Side-chain replacements in a minibinder against an Armillaria tetratricopeptide repeat protein

The target is a tetratricopeptide repeat-domain-containing protein from Armillaria.

Target sequence: MENIIINEQFRMAFYFNGDWQRAEYMQYKVLETYKDKFEKNHPKILDALSYLASIYWNQGRWKEAEELQLQVLELRNKVLGEEHPDTLTAMANLTCTYQNQGRWKEAEEVGTASLGIAEQSVRRRTS

Starting binder sequence: DEEEELEELVEAMKGYKKYYLDTMKQHIKLLKSPKGSPKLKKLIKLAMKAEYIKFVKFMEDAIEKMEELLEELE

Computed backbone of the complex, before any changes:
Amino acid sequence: MENIIINEQFRMAFYFNGDWQRAEYMQYKVLETYKDKFEKNHPKILDALSYLASIYWNQGRWKEAEELQLQVLELRNKVLGEEHPDTLTAMANLTCTYQNQGRWKEAEEVGTASLGIAEQSVRRRTS
Amino acid sequence: DEEEELEELVEAMKGYKKYYLDTMKQHIKLLKSPKGSPKLKKLIKLAMKAEYIKFVKFMEDAIEKMEELLEELE
């Protein structure tokens, strides 16, 4: 655990300085350690994948960021549910990635999926 | 040692602040766009609240770690 904390601190320091290559390296070290210690869908692993996607995003590596963001969204949705705050942030992050690529149709599809279910529940309750 | 760890922690806090502010700027950009549907914008507002809560938690955890390191300097 102490190695993990130090690696996370270095990742964020390199993130602040825009040293995306070193931030990426440190984030992979965090991921490797977490995968040895935690289950595949553990929140810490999903958070670590989300940080890696942000690093790719800052490098302009949109496809790599999208792949990780889809993985994070899918797993958080399965484990935590569509309306969980962490799932919502994953949906928003993927939406922003699509928006930056001009892919508004995909942004709308991702960004409105869970709200459609919530609206359905409200309609049934008022009927 | 502890002094180096404190310095690294401060740098990590700066990094998370940048991450948070950059995320909020992207969400605001989407909210201002005429292309985003009302449903999409509702999601973004909920996500902004969730990110704020996570930011506060990160800073609280960082302060707790800082207190531990300061105690070790004694």
């Amino acid at each position: 655990m102490e190695n993990i904390i130090i690696n996370e601190q270095f990742r964020m320091a390199f993130y602040f300085n825009g040293d995306w290559q070193r931030a990426e390296y440190m984030q992979y070290k965090v991921l490797e350690t977490y995968k040895d210690k935690f289950e595949k869908n553990h929140p810490k692993i999903l958070d670590a994948l989300s940080y890696l996607a942000s690093i790719y995003w800052n490098q302009g590596r949109w496809k790599e960021a999208e792949e990780l963001q889809l993985q994070v969204l899918e797993l958080r949705n399965k484990v935590l549910g569509e309306e969980h705050p962490d799932t919502l942030t994953a949906m928003a992050n993927l939406t922003c990635t699509y928006q930056n690529q001009g892919r508004w149709k995909e942004a709308e599809e991702v960004g409105t999926a869970s709200l459609g279910i919530a609206e359905q529940s409200v309609r049934r309750r008022t009927s | 040692d502890e002094e180096e760890e404190l310095e690294e922690l401060v740098e990590a806090m700066k990094g998370y602040k940048k991450y948070y502010l950059d995320t909020m700027k992207q969400h605001i950009k989407l909210l201002k766009s005429p292309k985003g549907s009302p449903k999409l914008k509702k999601l973004i507002k909920l996500a902004m609240k969730a990110e704020y809560i996570k930011f506060v938690k990160f800073m609280e955890d960082a302060i707790e770690k800082m207190e531990e390191l300061l105690e070790e300097l004694e």

All structures and binding outcomes described here are computed predictions, not experimental measurements.

1. With the binder replacements Tyr19Leu, Gln26Ser and Ser37Tyr, predicted binding worsens sharply. In the starting design, Tyr19 on helix 1 lies against target Tyr15, Tyr51 and Ser54, Gln26 meets target Trp57 and Cys96, and loop residue Ser37 hydrogen-bonds to target Glu108. The variant cannot be placed reliably on the target, and the loss cannot be assigned to any one replacement. The starting design remains the parent sequence, on which further replacements are made.

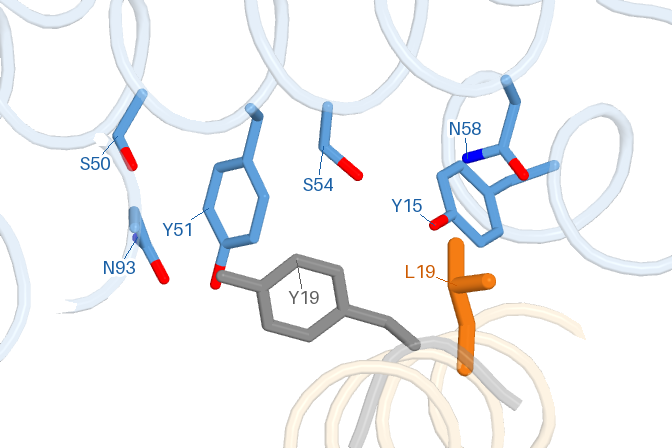
Tyr19Leu, superimposed on the parent pose, with the old side chain in gray, the new one in orange and target residues including Tyr15, Tyr51 and Ser54 in blue. Here and below, any dashes link polar atoms that lie close in one sampled model; the text counts only contacts that most of the models share.

2. Against the parent sequence, the Lys39Tyr design ranks about equally for predicted binding. On helix 2, the lysine touches target Thr112. The tyrosine keeps that contact, reaches target Gly111, Ile117 and Ala118, and hydrogen-bonds to the Gly111 backbone. The wider footprint brings no evident benefit, and Lys39 stays.

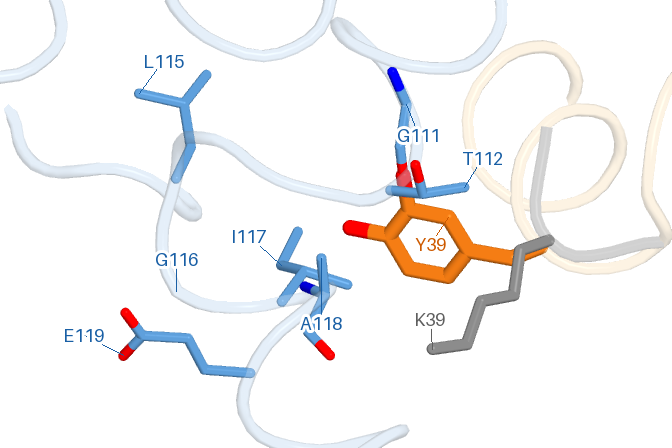
Lys39Tyr beside target Gly111, Thr112, Ile117 and Ala118.

3. The Glu11Trp, Leu40Met design looks neutral in the prediction. Glu11 on helix 1 only grazes the target, whereas the tryptophan rests on target Ala13 and Phe16. On helix 2, Met40 keeps the leucine's contacts with target Thr95 and Glu108 and exchanges Gly111 for Ala107, while binder Ser37 loses its backbone hydrogen bond to Glu108. Flexible, nonpolar methionine may be a fair substitute for leucine, although opposing effects could also cancel. Neither replacement is kept.

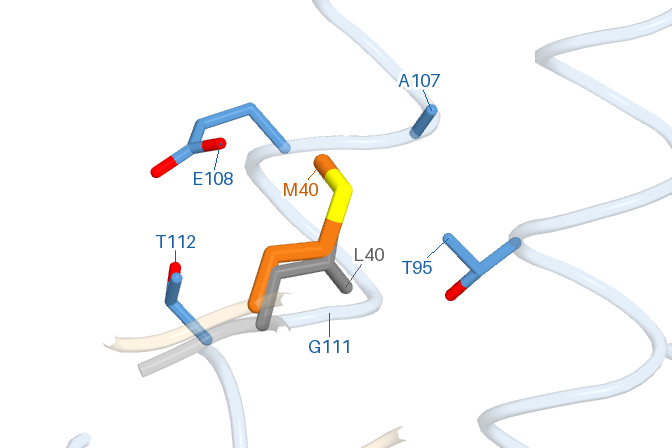
Leu40Met among target Thr95, Ala107, Glu108 and Gly111.

4. Modelled binding with Ser37Lys and Lys54Trp falls steeply, and no dependable complex emerges. The replacements remove the serine that hydrogen-bonds to target Glu108 and the helix 2 lysine that forms a salt bridge with target Asp86. Any relief of repulsion between that lysine and nearby target Arg76 apparently fails to compensate. The parent sequence is retained.

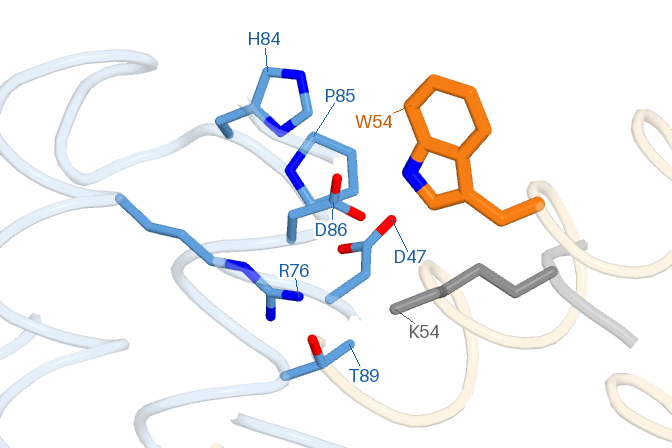
Lys54Trp near target Asp47, Arg76 and Asp86.

5. Compared with the parent sequence, the Leu9Lys, Gly15Gln, Tyr19Lys design ranks far lower for predicted binding and is discarded. In helix 1 of the parent, Leu9 skims target Gln9, and Gly15 sits close to target Met12, Tyr15 and Phe16. Glutamine may crowd that space, and Lys19 puts a charge where a ring met the target tyrosines. These explanations are tentative because the variant's position is uncertain.

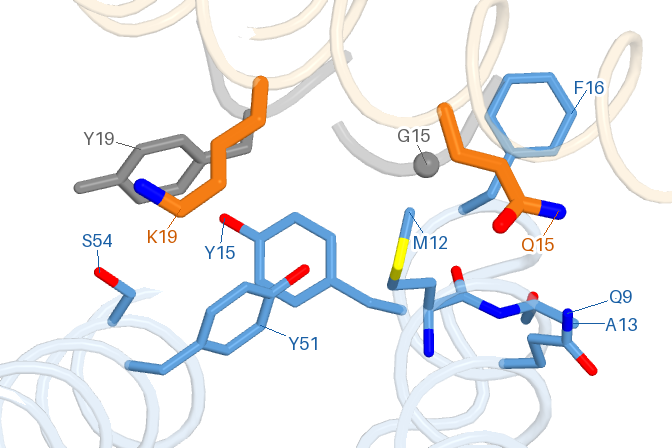
Tyr19Lys and Gly15Gln with target Met12, Tyr15, Phe16 and Tyr51.

6. The Glu11Asp design appears to make little difference to computed binding. The shorter side chain settles against target Ala13, where glutamate only brushes Met12, Ala13 and Phe16. Conserving the charge at a marginal position plausibly changes little. The parent sequence stands.

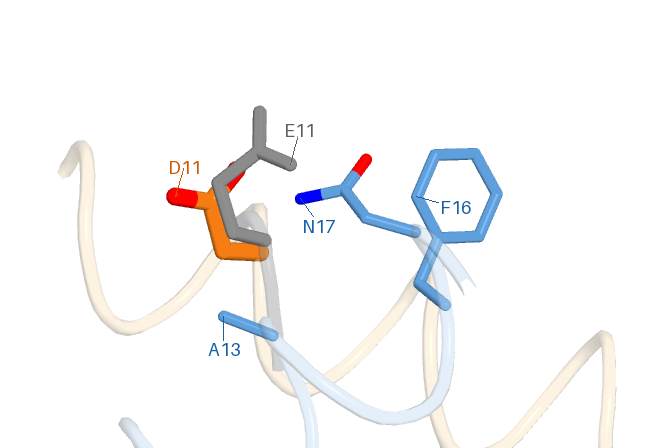
Glu11Asp beside target Ala13, Phe16 and Asn17.

7. Predicted binding with Gln26Arg improves. Like glutamine, the arginine lies against target Trp57 and Cys96, and its long chain and flat cationic end may suit the tryptophan ring better. Elsewhere, binder Leu30 gains contact with target Cys96, and binder Leu40 with target Trp104. This design becomes the parent sequence.

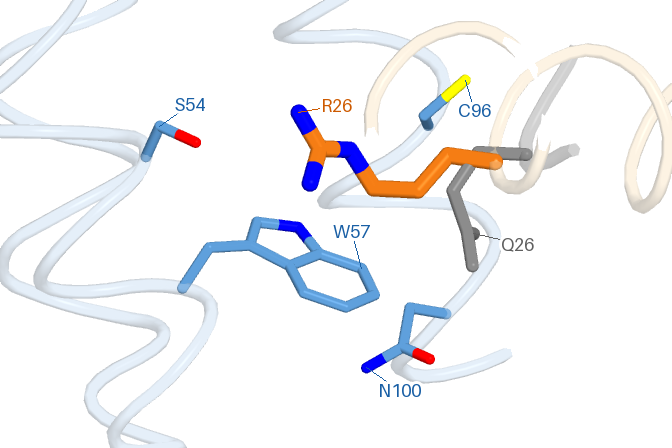
Gln26Arg with target Ser54, Trp57, Cys96 and Asn100.

8. Relative to the new parent sequence, the Leu30Gln, Ser37Ala design ranks much lower for modelled binding and has no well-defined binding mode. Leu30 on helix 1 ordinarily nestles among target Thr95, Cys96, Gln99 and Trp104. Glutamine makes this position polar, while alanine removes the Ser37 hydroxyl facing target Glu108. Either change could be responsible, and neither is kept.

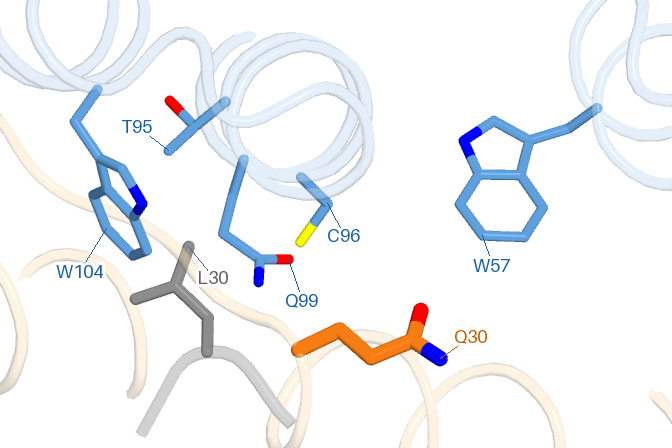
Leu30Gln, superimposed on the parent pose, with target Thr95, Cys96, Gln99 and Trp104.

9. The His27Met, Leu40Lys design looks like a large step backward in the prediction. Position 27 on helix 1 trades target Ala92 and Cys96 for Thr89. Lys40 retains only target Gly111, giving up the leucine's contacts with Thr95, Trp104 and Glu108, and binder Leu30 and Ser33 also leave Trp104. A charge may be poorly accommodated in this cluster, and a new hydrogen bond from binder Glu51 to target Thr89 does not rescue the design. The parent sequence is unchanged.

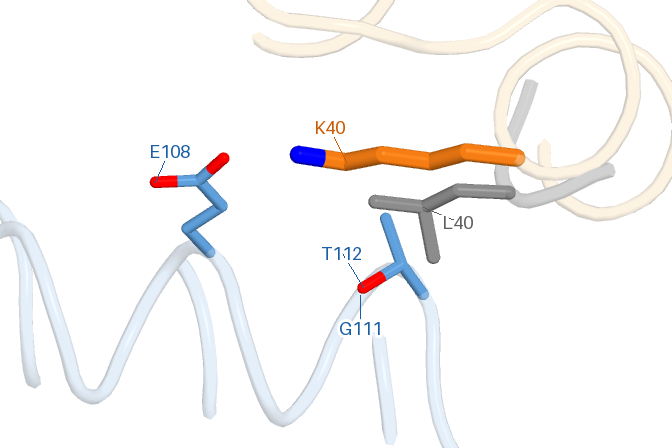
Leu40Lys near target Glu108, Gly111 and Thr112, with the parent binder superimposed on the new pose.

10. Computed binding with Leu40Phe worsens greatly. The ring still meets target Thr95 and Trp104 but not Glu108 or Gly111. Binder Arg26 separates from target Cys96, binder Leu30 from Trp104, and binder Ser37 loses its backbone hydrogen bond to Glu108. Hydrophobicity alone thus seems insufficient here, as a rigid ring probably displaces its neighbours. Leu40 stays.

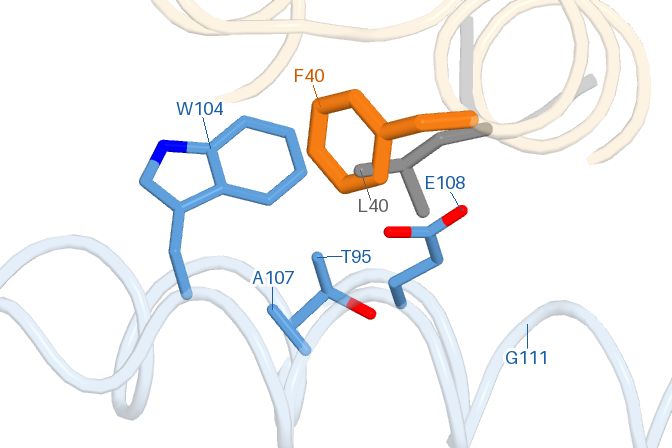
Leu40Phe among target Thr95, Trp104, Glu108 and Gly111.

11. Against the parent sequence, the Leu40Phe, Ala47Glu design ranks far lower for predicted binding and cannot be positioned with confidence. Ala47 on helix 2 normally sits against target Thr89, where glutamate would add bulk and charge. Because Leu40Phe is damaging by itself, the effect of Ala47Glu remains unknown. Both are dropped.

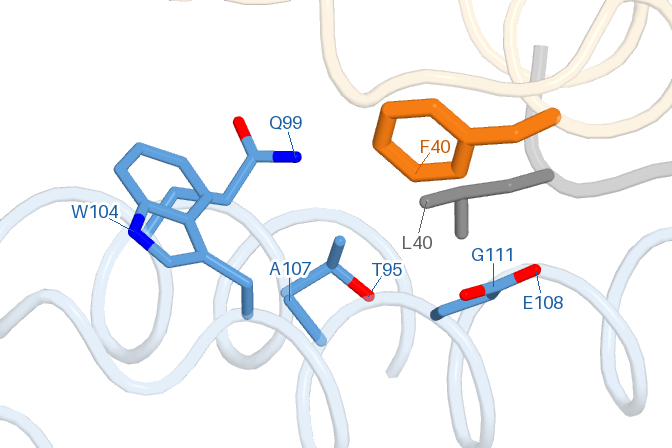
Leu40Phe with target Thr95, Gln99, Trp104 and Glu108.

12. The Tyr19Gly design appears to be a major setback for modelled binding. Tyrosine covers target Tyr15, Tyr51 and Ser54, whereas glycine scarcely reaches Tyr15. This single replacement points to the value of aromatic packing here, although glycine may also destabilize helix 1. Tyr19 is retained.

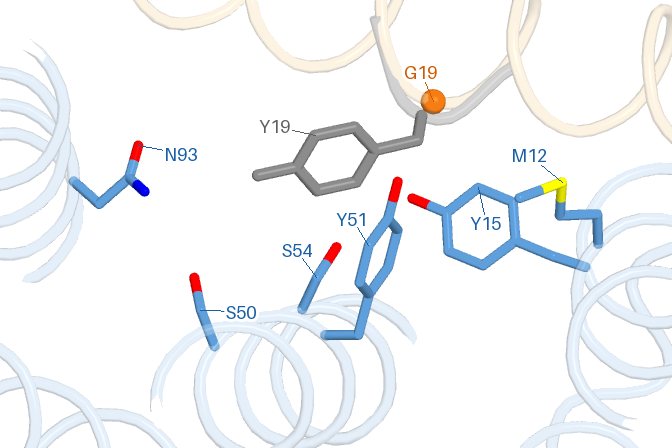
Tyr19Gly opposite target Tyr15, Tyr51 and Ser54.

13. With Glu8Leu and Lys14Pro, both on helix 1, predicted binding holds about level. Leu8 engages target Ile5 and Gln9, where glutamate only grazes Gln9, and Pro14 keeps the lysine's contact with target Phe16. Binder Tyr16 gains a hydrogen bond to target Arg11, while binder Leu30 loses target Trp104. Helix strain from proline could offset better packing by leucine, but the two effects are not separated. Neither replacement is carried forward.

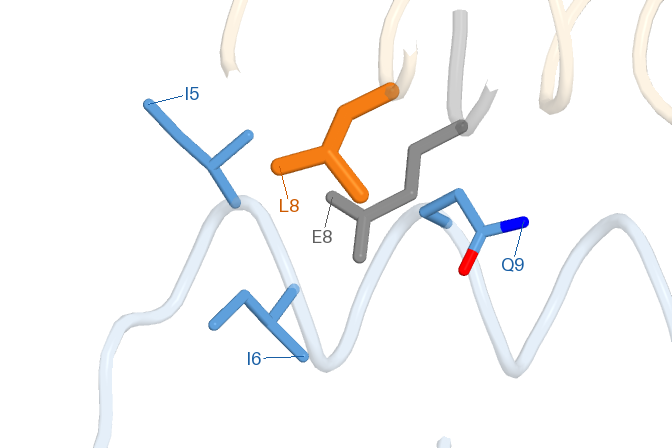
Glu8Leu beside target Ile5, Ile6 and Gln9.

14. Compared with the parent sequence, the Ala12Phe, Gly15Leu, Ile44Arg design ranks much lower for computed binding. Phe12 adds target Met12 to the alanine's contact with Gln9, and Leu15 presses on target Met12, Ala13 and Phe16. On helix 2, Arg44 exchanges the isoleucine's contact with target Ala92 for hydrogen bonds to Thr95 and Gln99. The binder shifts, pulling its Lys14 off target Phe16 and its Lys18 and Tyr19 off target Tyr15. The added bulk seems to create contacts at the expense of the original fit, and the design is set aside.

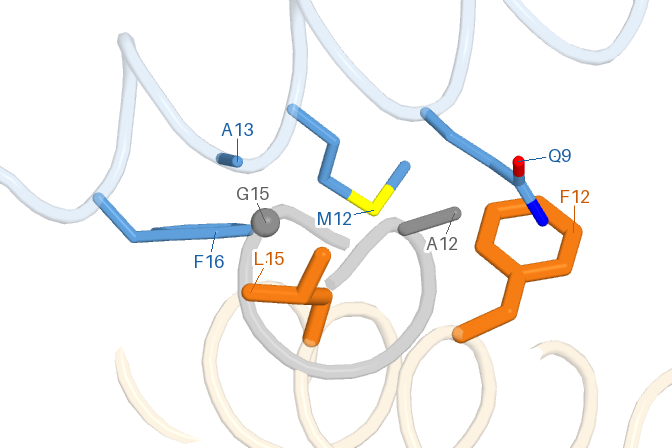
Ala12Phe and Gly15Leu with target Gln9, Met12, Ala13 and Phe16.

15. The Leu30Lys design looks like a severe loss in the prediction, with no reliable bound arrangement. Leucine fills the space bounded by target Thr95, Cys96, Gln99 and Trp104, none of which offers a countercharge for lysine. Together with design 8, this suggests that the site needs a nonpolar side chain. Leu30 stays.

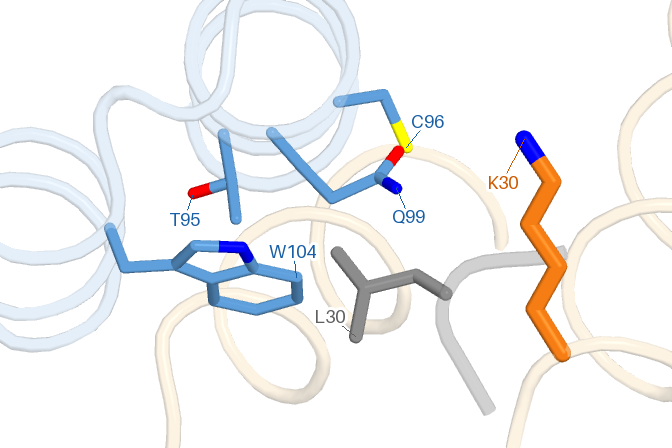
Leu30Lys, superimposed on the parent pose, with target Thr95, Cys96, Gln99 and Trp104.

16. Modelled binding with His27Tyr and Lys65Phe improves. Tyr27 preserves the histidine's contacts with target Ala92 and Cys96 and adds a hydrogen bond to Asn93. Binder Tyr16 gains target Tyr51, while binder Leu30 loses target Trp104. Position 65 on helix 2 has no persistent target contact before or after, so Tyr27 offers the more direct explanation, though it is not tested alone. Both replacements enter the parent sequence.

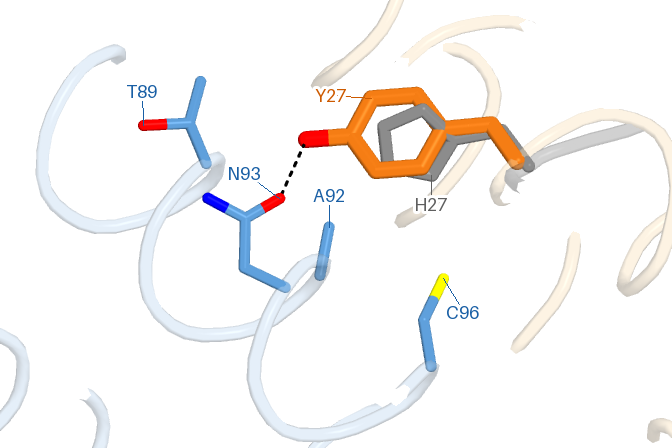
His27Tyr with target Thr89, Ala92, Asn93 and Cys96.

17. Relative to that parent sequence, the Glu8Tyr, Gly36Tyr design ranks lower for predicted binding. Tyr8 reaches target Phe10, where glutamate has no stable contact. In the loop, Gly36 only skirts target Trp104 and Glu108, whereas Tyr36 lies against both, meets Ala107 and hydrogen-bonds to Gln99. However, binder Tyr16 loses target Tyr51, and target Ser54 loses its contact with binder Tyr19 and its hydrogen bond from binder Arg26. These central losses may outweigh the peripheral gains, and neither replacement is kept.

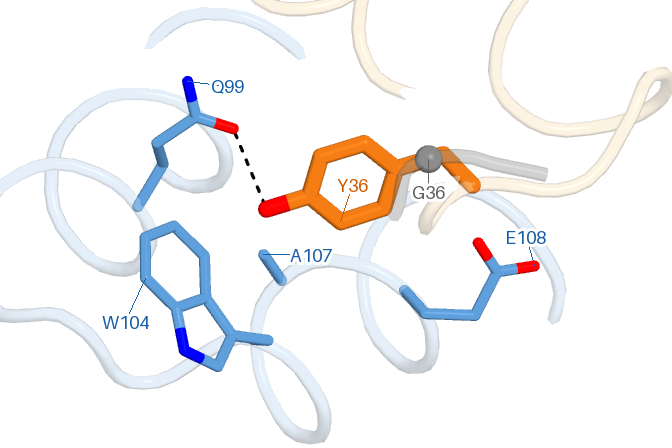
Gly36Tyr beside target Gln99, Trp104, Ala107 and Glu108.

18. The Glu5Arg, Glu8Leu, Thr23Leu design looks like an improvement in computed binding. Neither helix 1 glutamate engages the target steadily, but Arg5 rests on target Ile6 and Leu8 on target Gln9 and Phe10. Leu23, like threonine, only brushes target Asn93, and binder Leu43 gains target Ala92. Covering the nonpolar patch near the target's N terminus plausibly helps, although no replacement is isolated and Glu8Leu gives no net gain alongside Lys14Pro in design 13. All three pass into the parent sequence.

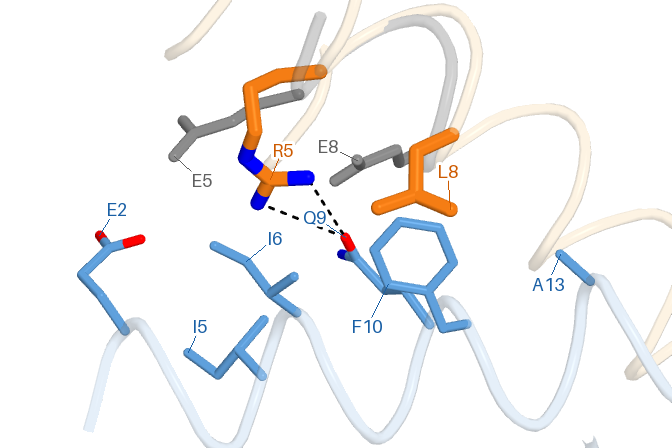
Glu8Leu and Glu5Arg with target Ile6, Gln9 and Phe10.

19. Predicted binding with Arg26Tyr, Leu40Tyr and Ile44Ala drops sharply, leaving the complex poorly defined. In the parent, Arg26 hydrogen-bonds to target Ser54 and lies along Trp57 and Cys96, Leu40 fits among target Thr95, Trp104, Glu108 and Gly111, and Ile44 covers target Ala92. The ring at position 40 recalls design 10, but losing the arginine or shortening the isoleucine may also contribute. The parent sequence is retained.

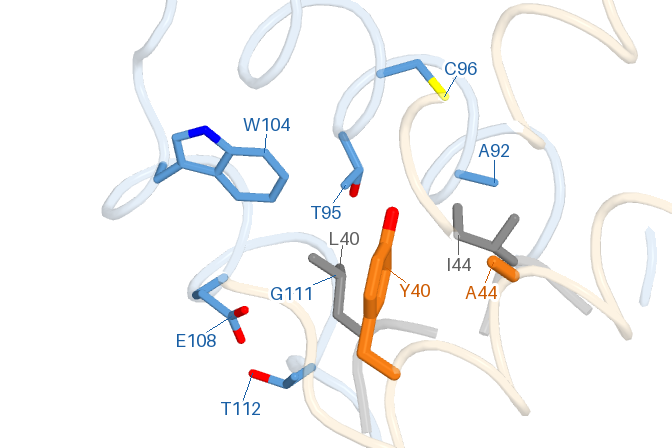
Leu40Tyr and Ile44Ala, superimposed on the parent pose, with target Ala92, Thr95, Trp104 and Glu108.

The best design overall is design 18, which carries Glu5Arg, Glu8Leu, Thr23Leu, Gln26Arg, His27Tyr and Lys65Phe. It ranks far above the starting design for predicted binding, and its interface is modelled with confidence.

Final binder sequence: DEEERLELLVEAMKGYKKYYLDLMKRYIKLLKSPKGSPKLKKLIKLAMKAEYIKFVKFMEDAIEFMEELLEELE

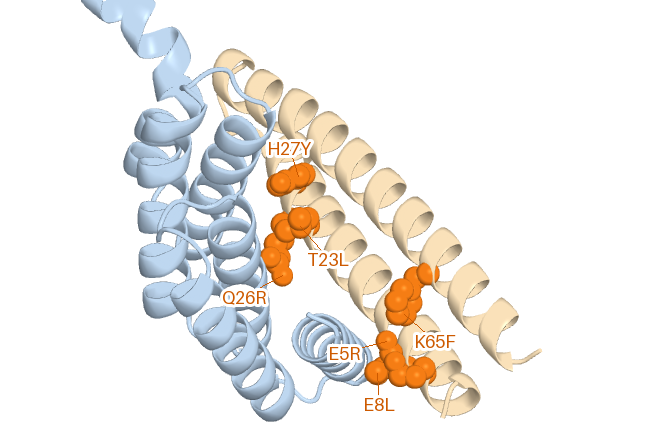
The final complex, with the target in pale blue, the binder in pale orange and side chains that differ from the start as orange spheres.

The predictions favor a binder anchored by Tyr19, Leu30 and Leu40, at each of which a single replacement causes a large loss. Position 19 appears to need an aromatic ring against target Tyr15 and Tyr51, and positions 30 and 40 leucine-sized nonpolar side chains around target Thr95, Cys96 and Trp104. Arginine is favored at binder position 26, beside target Trp57 and Ser54. Evidence from combined replacements also supports binder Tyr27 near target Asn93, binder Arg5 and Leu8 over target Ile6 and Phe10, and keeping binder Ser37 and Lys54 as polar partners for target Glu108 and Asp86. Binder positions 11 and 39 tolerate the changes tried. The predictions disfavor removing the ring at 19, placing polar or charged groups at 30 or 40, putting a ring at 40, and adding bulk that gains new contacts while loosening those around target Tyr15, Tyr51 and Ser54.